User: What surface does this 87-residue minibinder cover on its target, the DNA repair protein RecN from Bacillales?

Target: MKDTSLEELQQALKEARDELLRRKAEKELHLRQLNETETRLKESVEHRDLLDRVRLLFQLSSDYARQQAKQQLETLVTNALKYVFGSTFRFQIELSDHGGNPTAEFYVVSKWDEQEVKNRPQDARGGGVVDIVSLALRIALMETIKPRVQGPIILDEPGKHVSEDYIVPMIEFLKSVGETFGRQIILVTHNTHLTESADSAYYVRLSSGKSEVERSRNLDNNTV

Starting binder: MELDFDIPKFSFVPSFDEDGEPLLNIYVLEDATPEEIQAVKDEFREKMAEPGKSLKIEVHPIEEIPEDSLGNNFLFYYFMYKLFEAR

A model of the two together, with the target as the first chain:
């Protein structure tokens, strides 16, 4: 009786100790898991904060570049319009951001007496305004891309819609571009005013299924 | 008549330093003055201000700009696409 009762008590105590050790092990495991989860959360928050800073930096850099490009393009295109058509026109860019997508709207502002009329380039009064805007923007692209594009400026039918009265000013503008940026300008055109005002001109024709090149003479080297 | 074609004095290329923190690279034209450069740096640091952190900025000559920097040309490509759309 006495020895059996003592053995039963010792077994109950052992079982109680074993259960305590098991519960301690479970608690320690859960604490380690909590600590690991808290550490991973902290790292994720730090990473998110870093990405938010990167997004802000990219946004600010883009905004600065957009404002700088807007001012420079407005100046360049306005100068081209003034050179070709006179001081009636200026070019304006309106910048906006629609849902994270930057947008730019192009306008030509015409000044008549005390009133300004704002139109899209294709709607502006004056034959070929959009052609001059397009030409000036293409030139600006070539001169601002890094690394700088080397070689001549090659234009296919420049100023196709420019009226005859403004063709010579357009050619003078192109010559100024060539001199300013140190580039040869090569035109492909059907317009005789362009060929007559060029430094050199070549006529290309198809004969017997082959292209042939004939030098055209520039006869208009007079003071005008 | 002589045309005045001003190209951008500053080009901005965000990147990361060796520790993985944001780094702003500023590529400058030769004619950018030290005063103009400092004004740009101050503007970015003010707008990026955060307690305990400052924006790291490096200034480089324009010739060192990466060849494929889209941030330098993005707005011009967008303008060209808008122009073709209008045609």
């Amino acid at each position: 009786m006495k020895d059996t009762s003592l053995e039963e008590l010792q077994q109950a105590l052992k079982e109680a100790r074993d259960e305590l050790l098991r519960r301690k092990a479970e608690k320690e495991l859960h604490l380690r898991q909590l600590n690991e989860t808290e550490t991973r959360l902290k790292e994720s928050v730090e990473h998110r904060d870093l990405l938010d800073r990167v997004r802000l930096l990219f946004q600010l850099s883009s905004d600065y570049a957009r404002q700088q490009a807007k001012q420079q393009l407005e100046t360049l295109v306005t100068n081209a319009l003034k050179y070709v058509f006179g001081s009636t026109f200026r070019f304006q860019i309106e910048l906006s951001d629609h849902g994270g997508n930057p947008t730019a709207e192009f306008y030509v502002v015409s000044k008549w007496d005390e009133q300004e009329v704002k139109n899209r380039p294709q709607d502006a009064r004056g034959g070929g305004v959009v052609d001059i805007v397009s030409l000036a923007l293409r030139i600006a692209l070539m001169e601002t891309i890094k690394p700088r594009v080397q070689g001549p400026i090659i234009l296919d039918e420049p100023g196709k819609h420019v009226s005859e009265d403004y063709i010579v000013p357009m050619i003078e503008f192109l010559k100024s571009v060539g001199e300013t940026f140190g580039r040869q300008i090569i035109l492909v055109t059907h317009n005789t005013h362009l060929t007559e005002s060029a430094d050199s001109a070549y006529y290309v024709r198809l004969s017997s299924g082959k292209s042939e090149v004939e030098r055209s003479r520039n006869l208009d080297n007079n003071t005008v | 008549m002589e045309l005045d074609f001003d190209i951008p004095k500053f080009s901005f290329v965000p990147s990361f330093d060796e520790d993985g923190e944001p780094l702003l690279n500023i590529y400058v034209l030769e004619d950018a003055t030290p005063e103009e450069i400092q004004a740009v740096k101050d503007e970015f640091r003010e707008k990026m201000a955060e307690p305990g952190k400052s924006l790291k900025i490096e200034v480089h000559p324009i010739e060192e700009i990466p060849e494929d920097s889209l941030g330098n040309n993005f707005l011009f490509y967008y303008f060209m696409y808008k122009l073709f759309e209008a045609r």

Expert: It covers a largely helical surface. The binder's first two strands and first helix lie along the target from Leu50 to Tyr64, its N-terminal loop reaches target Gln72, Tyr83 and Phe181, and its second helix meets target Ala69 and Leu141. Structures and outcomes here are all predictions, with no measured affinities behind them. Each trial is compared with the parent, the best design so far.

User: What does F10S+L24F do?

Expert: It scores far below the parent. In the parent, binder Phe10 makes a backbone hydrogen bond to target Gln68, and binder Leu24 rests on target Leu57. A larger ring at 24 might crowd that spot, but the variant cannot be placed reliably, and neither mutation can be blamed alone.

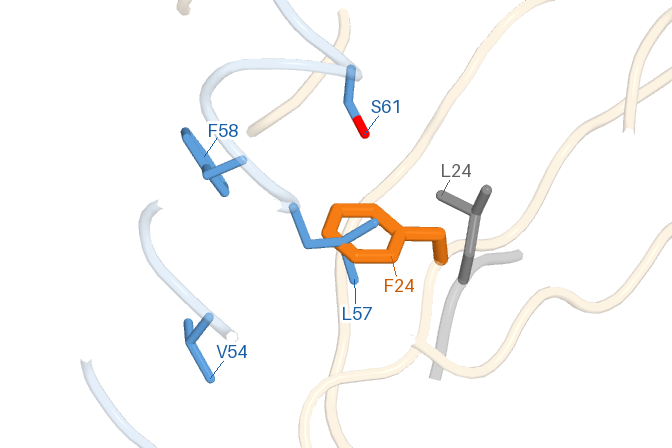
L24F overlaid on the parent's pose, with the old side chain gray, the new one orange, and target Val54, Leu57, Phe58 and Ser61 blue. Dashes in these pictures mark polar contacts in a single prediction; the description keeps to bonds found in a majority of the models.

User: And P22Y+F76N?

Expert: This pair is predicted to bind much more weakly. Binder Pro22 originally nestles against target Leu50, Arg53 and Val54, and binder Phe76 against target Ala69, Leu141 and Thr144. Added bulk at one site or added polarity at the other could spoil packing, though the new pose is uncertain.

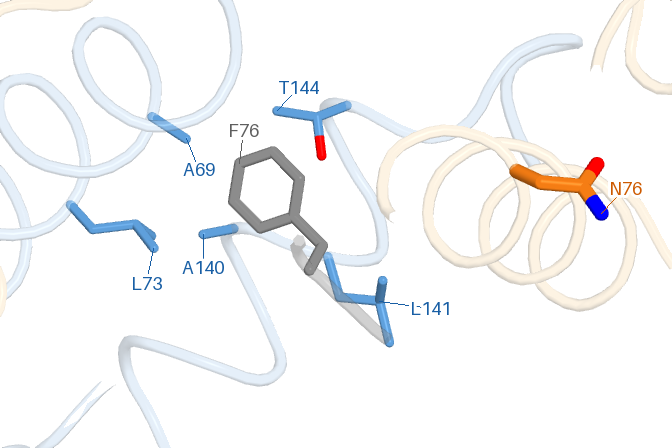
F76N overlaid on the parent's pose, near target Ala69, Leu141 and Thr144.

User: What about F12I+L24N+E67L+M80V?

Expert: It scores far below the parent. The replaced binder residues touch, respectively, target Ser61 and Tyr64, Leu57, Pro147, and Leu141. A polar Asn24 or shorter Val80 may give up hydrophobic contact, but there is no dependable structure to check.

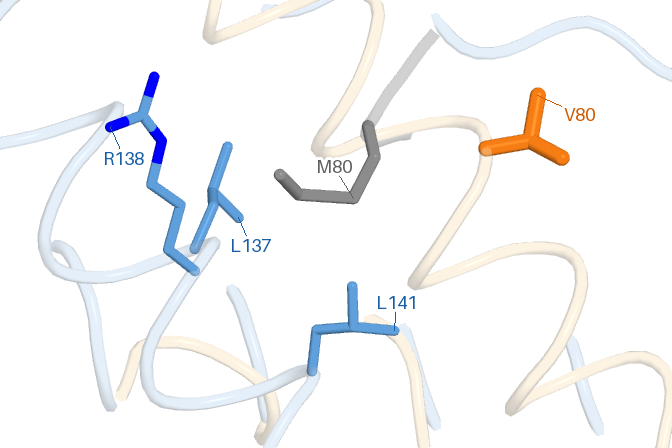
M80V overlaid on the parent's pose, near target Leu137, Arg138 and Leu141.

User: How does F10S+M48Y fare?

Expert: Predicted binding is much weaker. The parent's flexible Met48 fits among target Arg53, Leu56, Leu57 and Leu60, where a rigid ring may not. The variant has no trustworthy pose, and serine at binder position 10, beside target Gln68, could also be responsible.

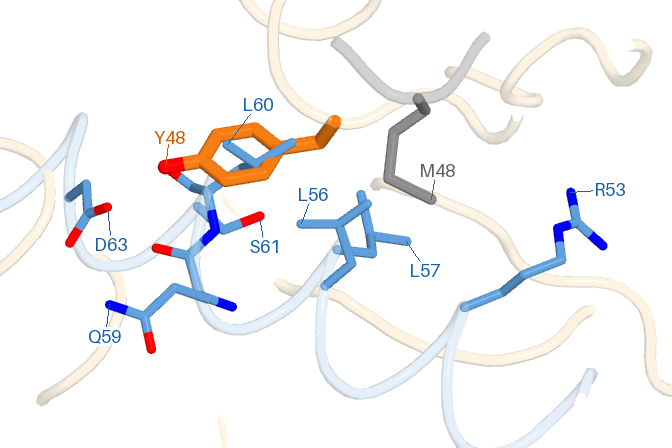
M48Y overlaid on the parent's pose, near target Arg53, Leu56, Leu57 and Leu60.

User: And L23E+F44N+L55V+L75F?

Expert: This scores far below the parent, which is still the starting design. Binder Phe44 covers target Leu57, Leu60, Ser61 and Tyr64, a patch asparagine probably suits poorly. Binder Leu55 and, marginally, Leu23 also meet target Leu57, while binder Leu75 meets target Arg66 and Ala69. Where their replacements sit is unresolved.

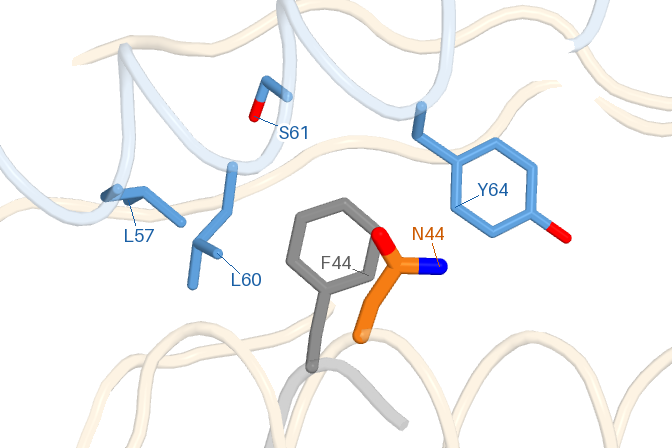
F44N overlaid on the parent's pose, near target Leu57, Leu60, Ser61 and Tyr64.

User: What happens with P8N?

Expert: It scores above the parent and replaces it. In the binder's loop, Pro8 lies against target Gln68, Gln72 and Thr144, whereas Asn8 hydrogen-bonds to target Gln71. The pose shifts: binder Met1 and Leu3 leave target Tyr83 and Phe173, respectively, for Tyr64. Removing proline's backbone constraint may let the loop settle differently.

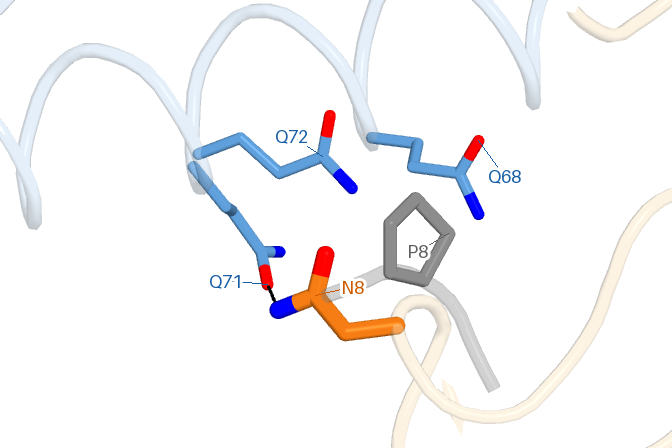
P8N near target Gln68, Gln71 and Gln72, with the old binder overlaid on the new pose.

User: And V40A+L70P+N72S+F79K?

Expert: This variant is predicted to bind more tightly, and all four mutations carry forward. None of the old residues holds a steady contact in the shifted parent. In the binder's second helix, Ser72 now hydrogen-bonds to target Lys146, and Lys79 leans on target Phe181, plausibly through its hydrocarbon stem. Binder Asn73 also gains a hydrogen bond to target Lys146. Binder Ala40 and Pro70 make no lasting contact, and individual contributions cannot be separated.

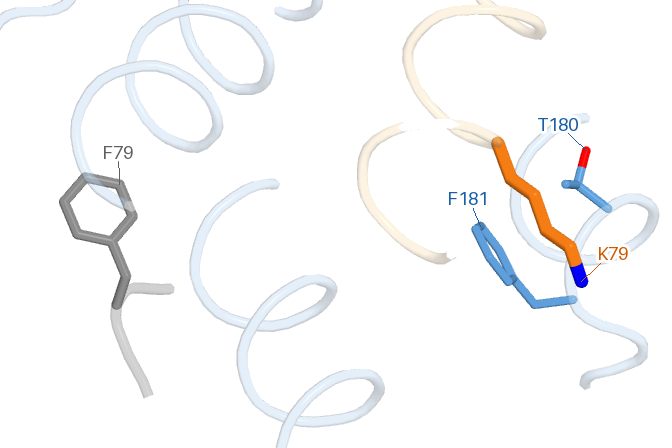
F79K near target Thr180 and Phe181, with the old binder overlaid on the new pose.

User: What does E21Q+A49T change?

Expert: It scores about level with the parent, which stays. Binder Glu21's salt bridge to target Arg53 becomes a hydrogen bond from glutamine, suggesting the charge is dispensable. Binder position 49, in a loop, has no steady contact either way.

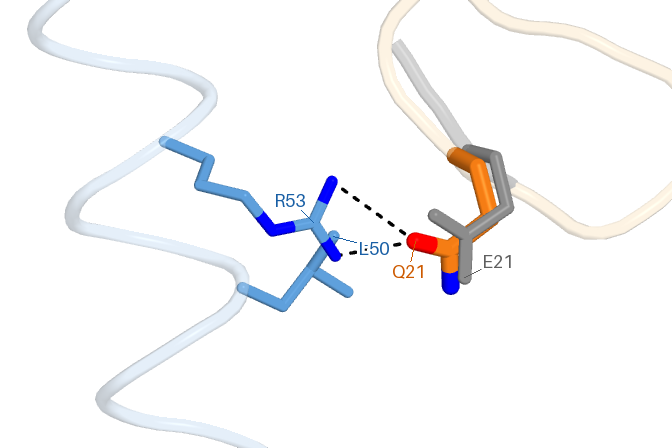
E21Q near target Leu50 and Arg53.

User: And N8Q?

Expert: Predicted binding is essentially unchanged, so Asn8 remains. In this parent it only grazes target Gln68, Gln71 and Gln72. The longer glutamine reaches Gln71 with a hydrogen bond, which apparently adds little, perhaps because water can satisfy these amides too.

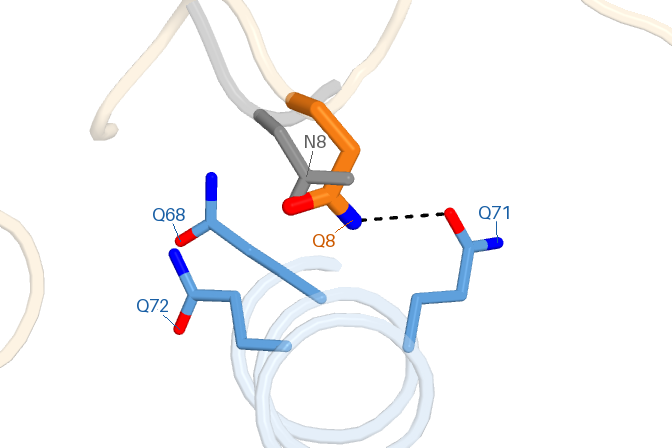
N8Q near target Gln68, Gln71 and Gln72.

User: How about F10H?

Expert: It scores about the same and is not kept. Histidine retains the binder strand's backbone hydrogen bond to target Gln68, which needs no particular side chain. Binder Met1 and Ile7 lose contacts with target Tyr64 and Gln68, respectively, at no evident cost.

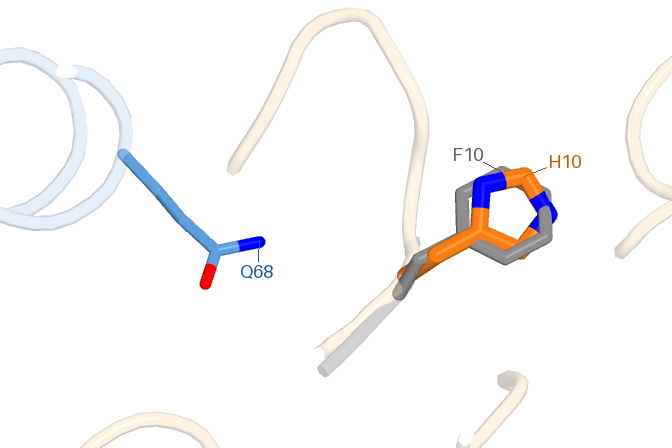
F10H near target Gln68.

User: And F16M?

Expert: The two designs score alike, so Phe16 stays. This binder strand residue touches target Val54 and Phe58, while methionine keeps only Val54. Binder Pro22 gains contact with target Leu57, which may compensate.

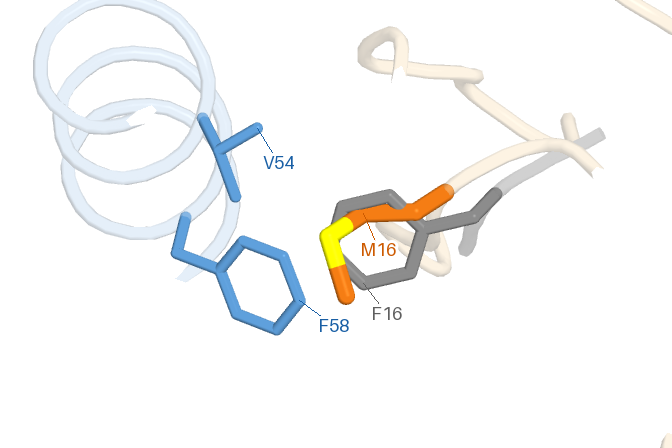
F16M near target Val54 and Phe58.

User: What comes of P14Y+L23E+E67Y+F76T?

Expert: It is predicted to bind far more weakly. The parent's Phe76 sits among target Leu76, Ile139, Ala140, Glu143, Thr144 and Phe181, a pocket threonine would probably underfill. Binder Pro14 fits against target Leu57, Phe58 and Ser61, where tyrosine may be too large. Binder Leu23 and Glu67 merely brush the target. With no reliable pose for the variant, the cause stays open.

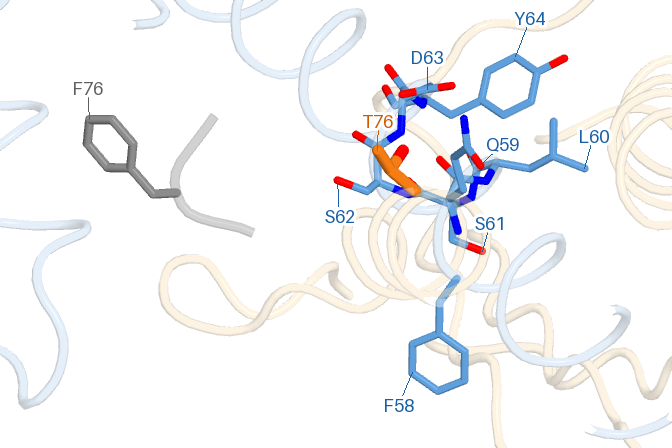
F76T overlaid on the parent's pose, with target Phe58 through Tyr64 drawn.

User: And P22S+N73H?

Expert: It scores below the parent. Binder Asn73 hydrogen-bonds to target Lys146 and the backbone of Thr144; histidine still touches Thr144 but makes neither bond. Binder Ser22 only skims target Val54 and Leu57, giving up proline's packing against Leu50, Arg53 and Val54. Either loss could explain the drop.

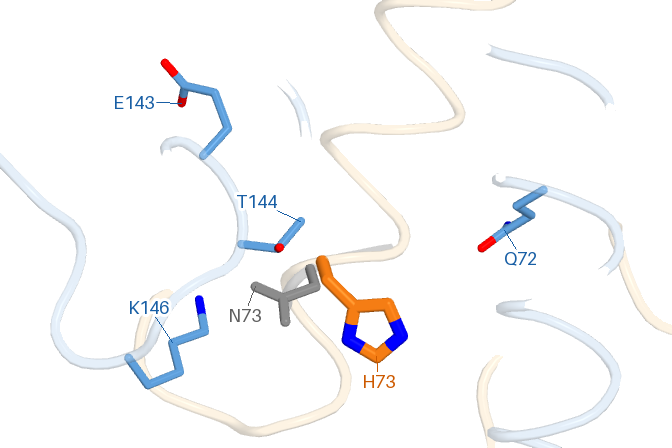
N73H near target Gln72, Glu143, Thr144 and Lys146.

User: What about I7E?

Expert: Predicted binding hardly moves, and Ile7 is retained. Glutamate keeps the binder loop's backbone hydrogen bond to target Gln68 but loses isoleucine's packing against target Tyr64, Gln67 and Gln68. The contacts do not explain why that costs so little.

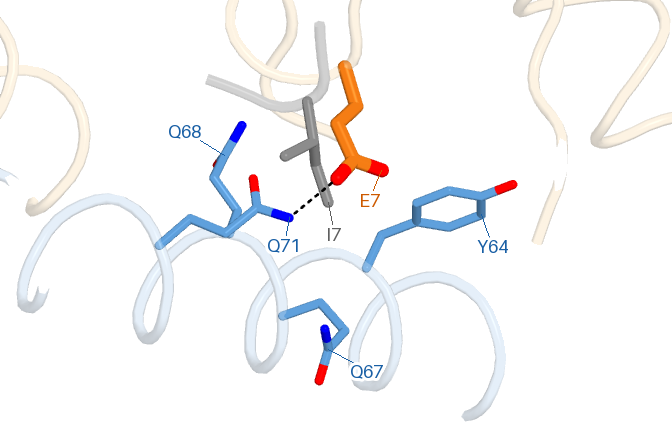
I7E near target Tyr64, Gln67, Gln68 and Gln71.

User: And F12I+E43I?

Expert: The pair scores above the parent and carries forward. Binder Ile12 touches target Ser61 and Tyr64, where Phe12 meets only Tyr64. In the binder's first helix, Ile43 gives up glutamate's hydrogen bond and packing with that tyrosine, which now hydrogen-bonds to the backbone of binder Ile7 and Phe10. This exchange may outweigh the contacts binder Phe44 loses. F12I also appears in an earlier, much lower-scoring combination, and neither mutation is tested alone.

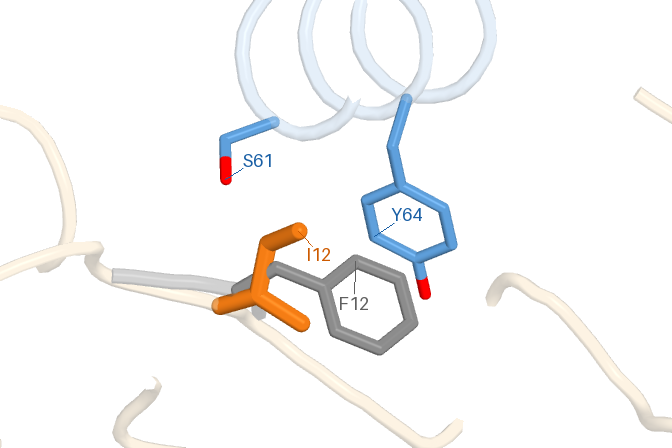
F12I near target Ser61 and Tyr64.

User: What does E21L do?

Expert: It scores on a par with the parent and is set aside. Leucine loses the salt bridge to target Arg53 and scarcely reaches target Leu50. As with glutamine here, the result suggests that this charge pair contributes little.

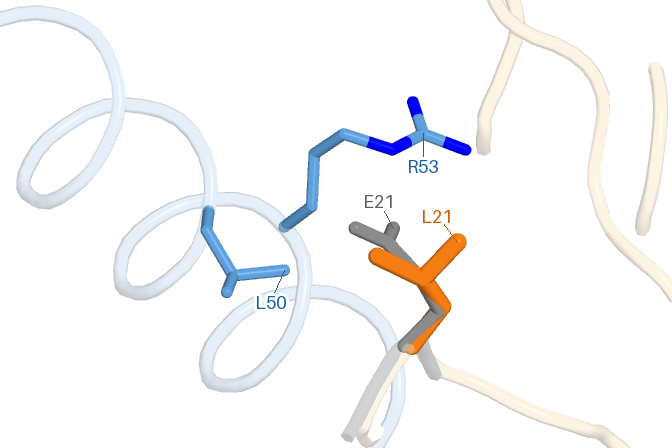
E21L near target Leu50 and Arg53.

User: And F74I?

Expert: It is predicted to bind more tightly and becomes the parent. Binder Phe74 presses against target Gln68, whereas isoleucine only grazes Gln68 and Gln72. Further along the helix, binder Lys79, Met80 and Leu83 gain contacts with target Thr180, Phe173 and Val177, respectively, although Leu83 leaves Thr180. The smaller side chain may let the helix seat better.

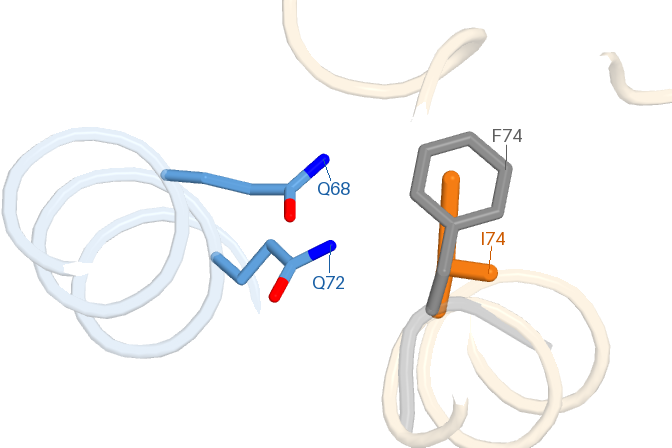
F74I near target Gln68 and Gln72.

User: How does I7N+Y77L fare?

Expert: It scores far below the parent. Binder Tyr77 spans target Gln72, Leu73 and Leu76, but leucine reaches only Gln72, and neighboring helix contacts slip. Binder Asn7 gains a hydrogen bond to target Gln71 while losing some packing and the backbone bond to target Tyr64. The earlier tolerance of I7E points toward Y77L, though that trial has a different parent.

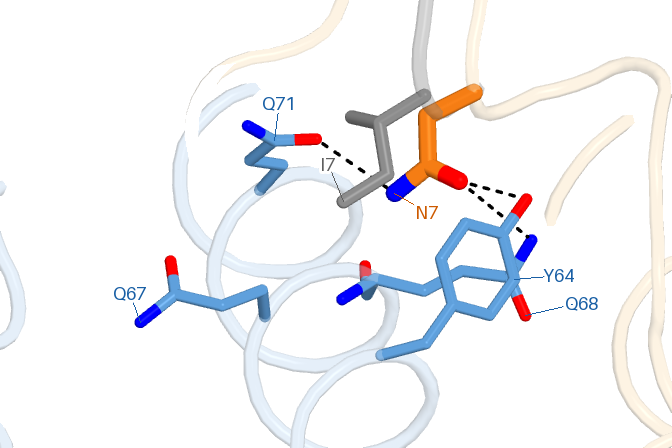
I7N near target Tyr64, Gln67, Gln68 and Gln71.

User: Which design is best overall?

Expert: The one carrying P8N+F12I+V40A+E43I+L70P+N72S+F74I+F79K. It scores far above the start, with a confidently predicted interface.

Final binder: MELDFDINKFSIVPSFDEDGEPLLNIYVLEDATPEEIQAAKDIFREKMAEPGKSLKIEVHPIEEIPEDSPGSNILFYYKMYKLFEAR

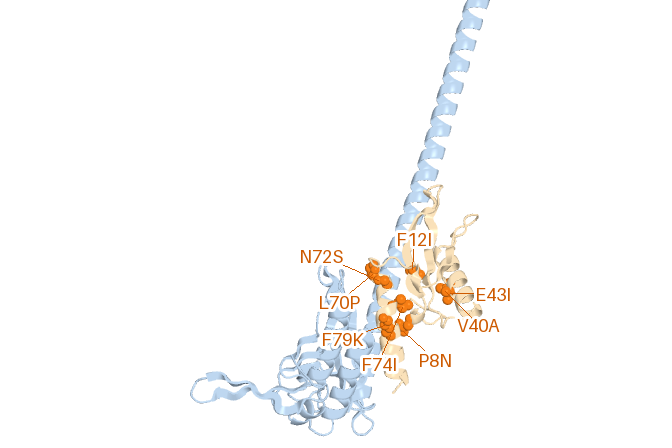
The final complex, with the target pale blue, the binder pale orange and side chains that differ from the start as orange spheres.

User: What does this target want from a binder?

Expert: The predictions favor hydrophobic cover on two patches. Along target Leu50 to Tyr64, that comes from compact binder Pro14 and Pro22 and nonpolar Ile12, Phe16, Leu24, Phe44 and Met48. Around target Leu76, Phe173 and Phe181, it comes from the binder's second helix, with aromatic Phe76, Tyr77 and Phe84 and the long side chains of Lys79 and Met80.

Hydrogen bonds complete the modelled interface: the binder backbone at 7 and 10 meets target Tyr64 and Gln68, and small polar binder Ser72 and Asn73 meet target Lys146. On the binder, the predictions also prefer an amide to proline at 8 and isoleucine to phenylalanine at 74, while tolerating histidine at 10, methionine at 16 and loss of charge at 21.

They disfavor combinations that put bulky rings at binder positions 14, 22, 24 or 48, small polar residues at 10, 24, 44 or 76, or leucine at 77, although each of these warnings rests on mutations made together.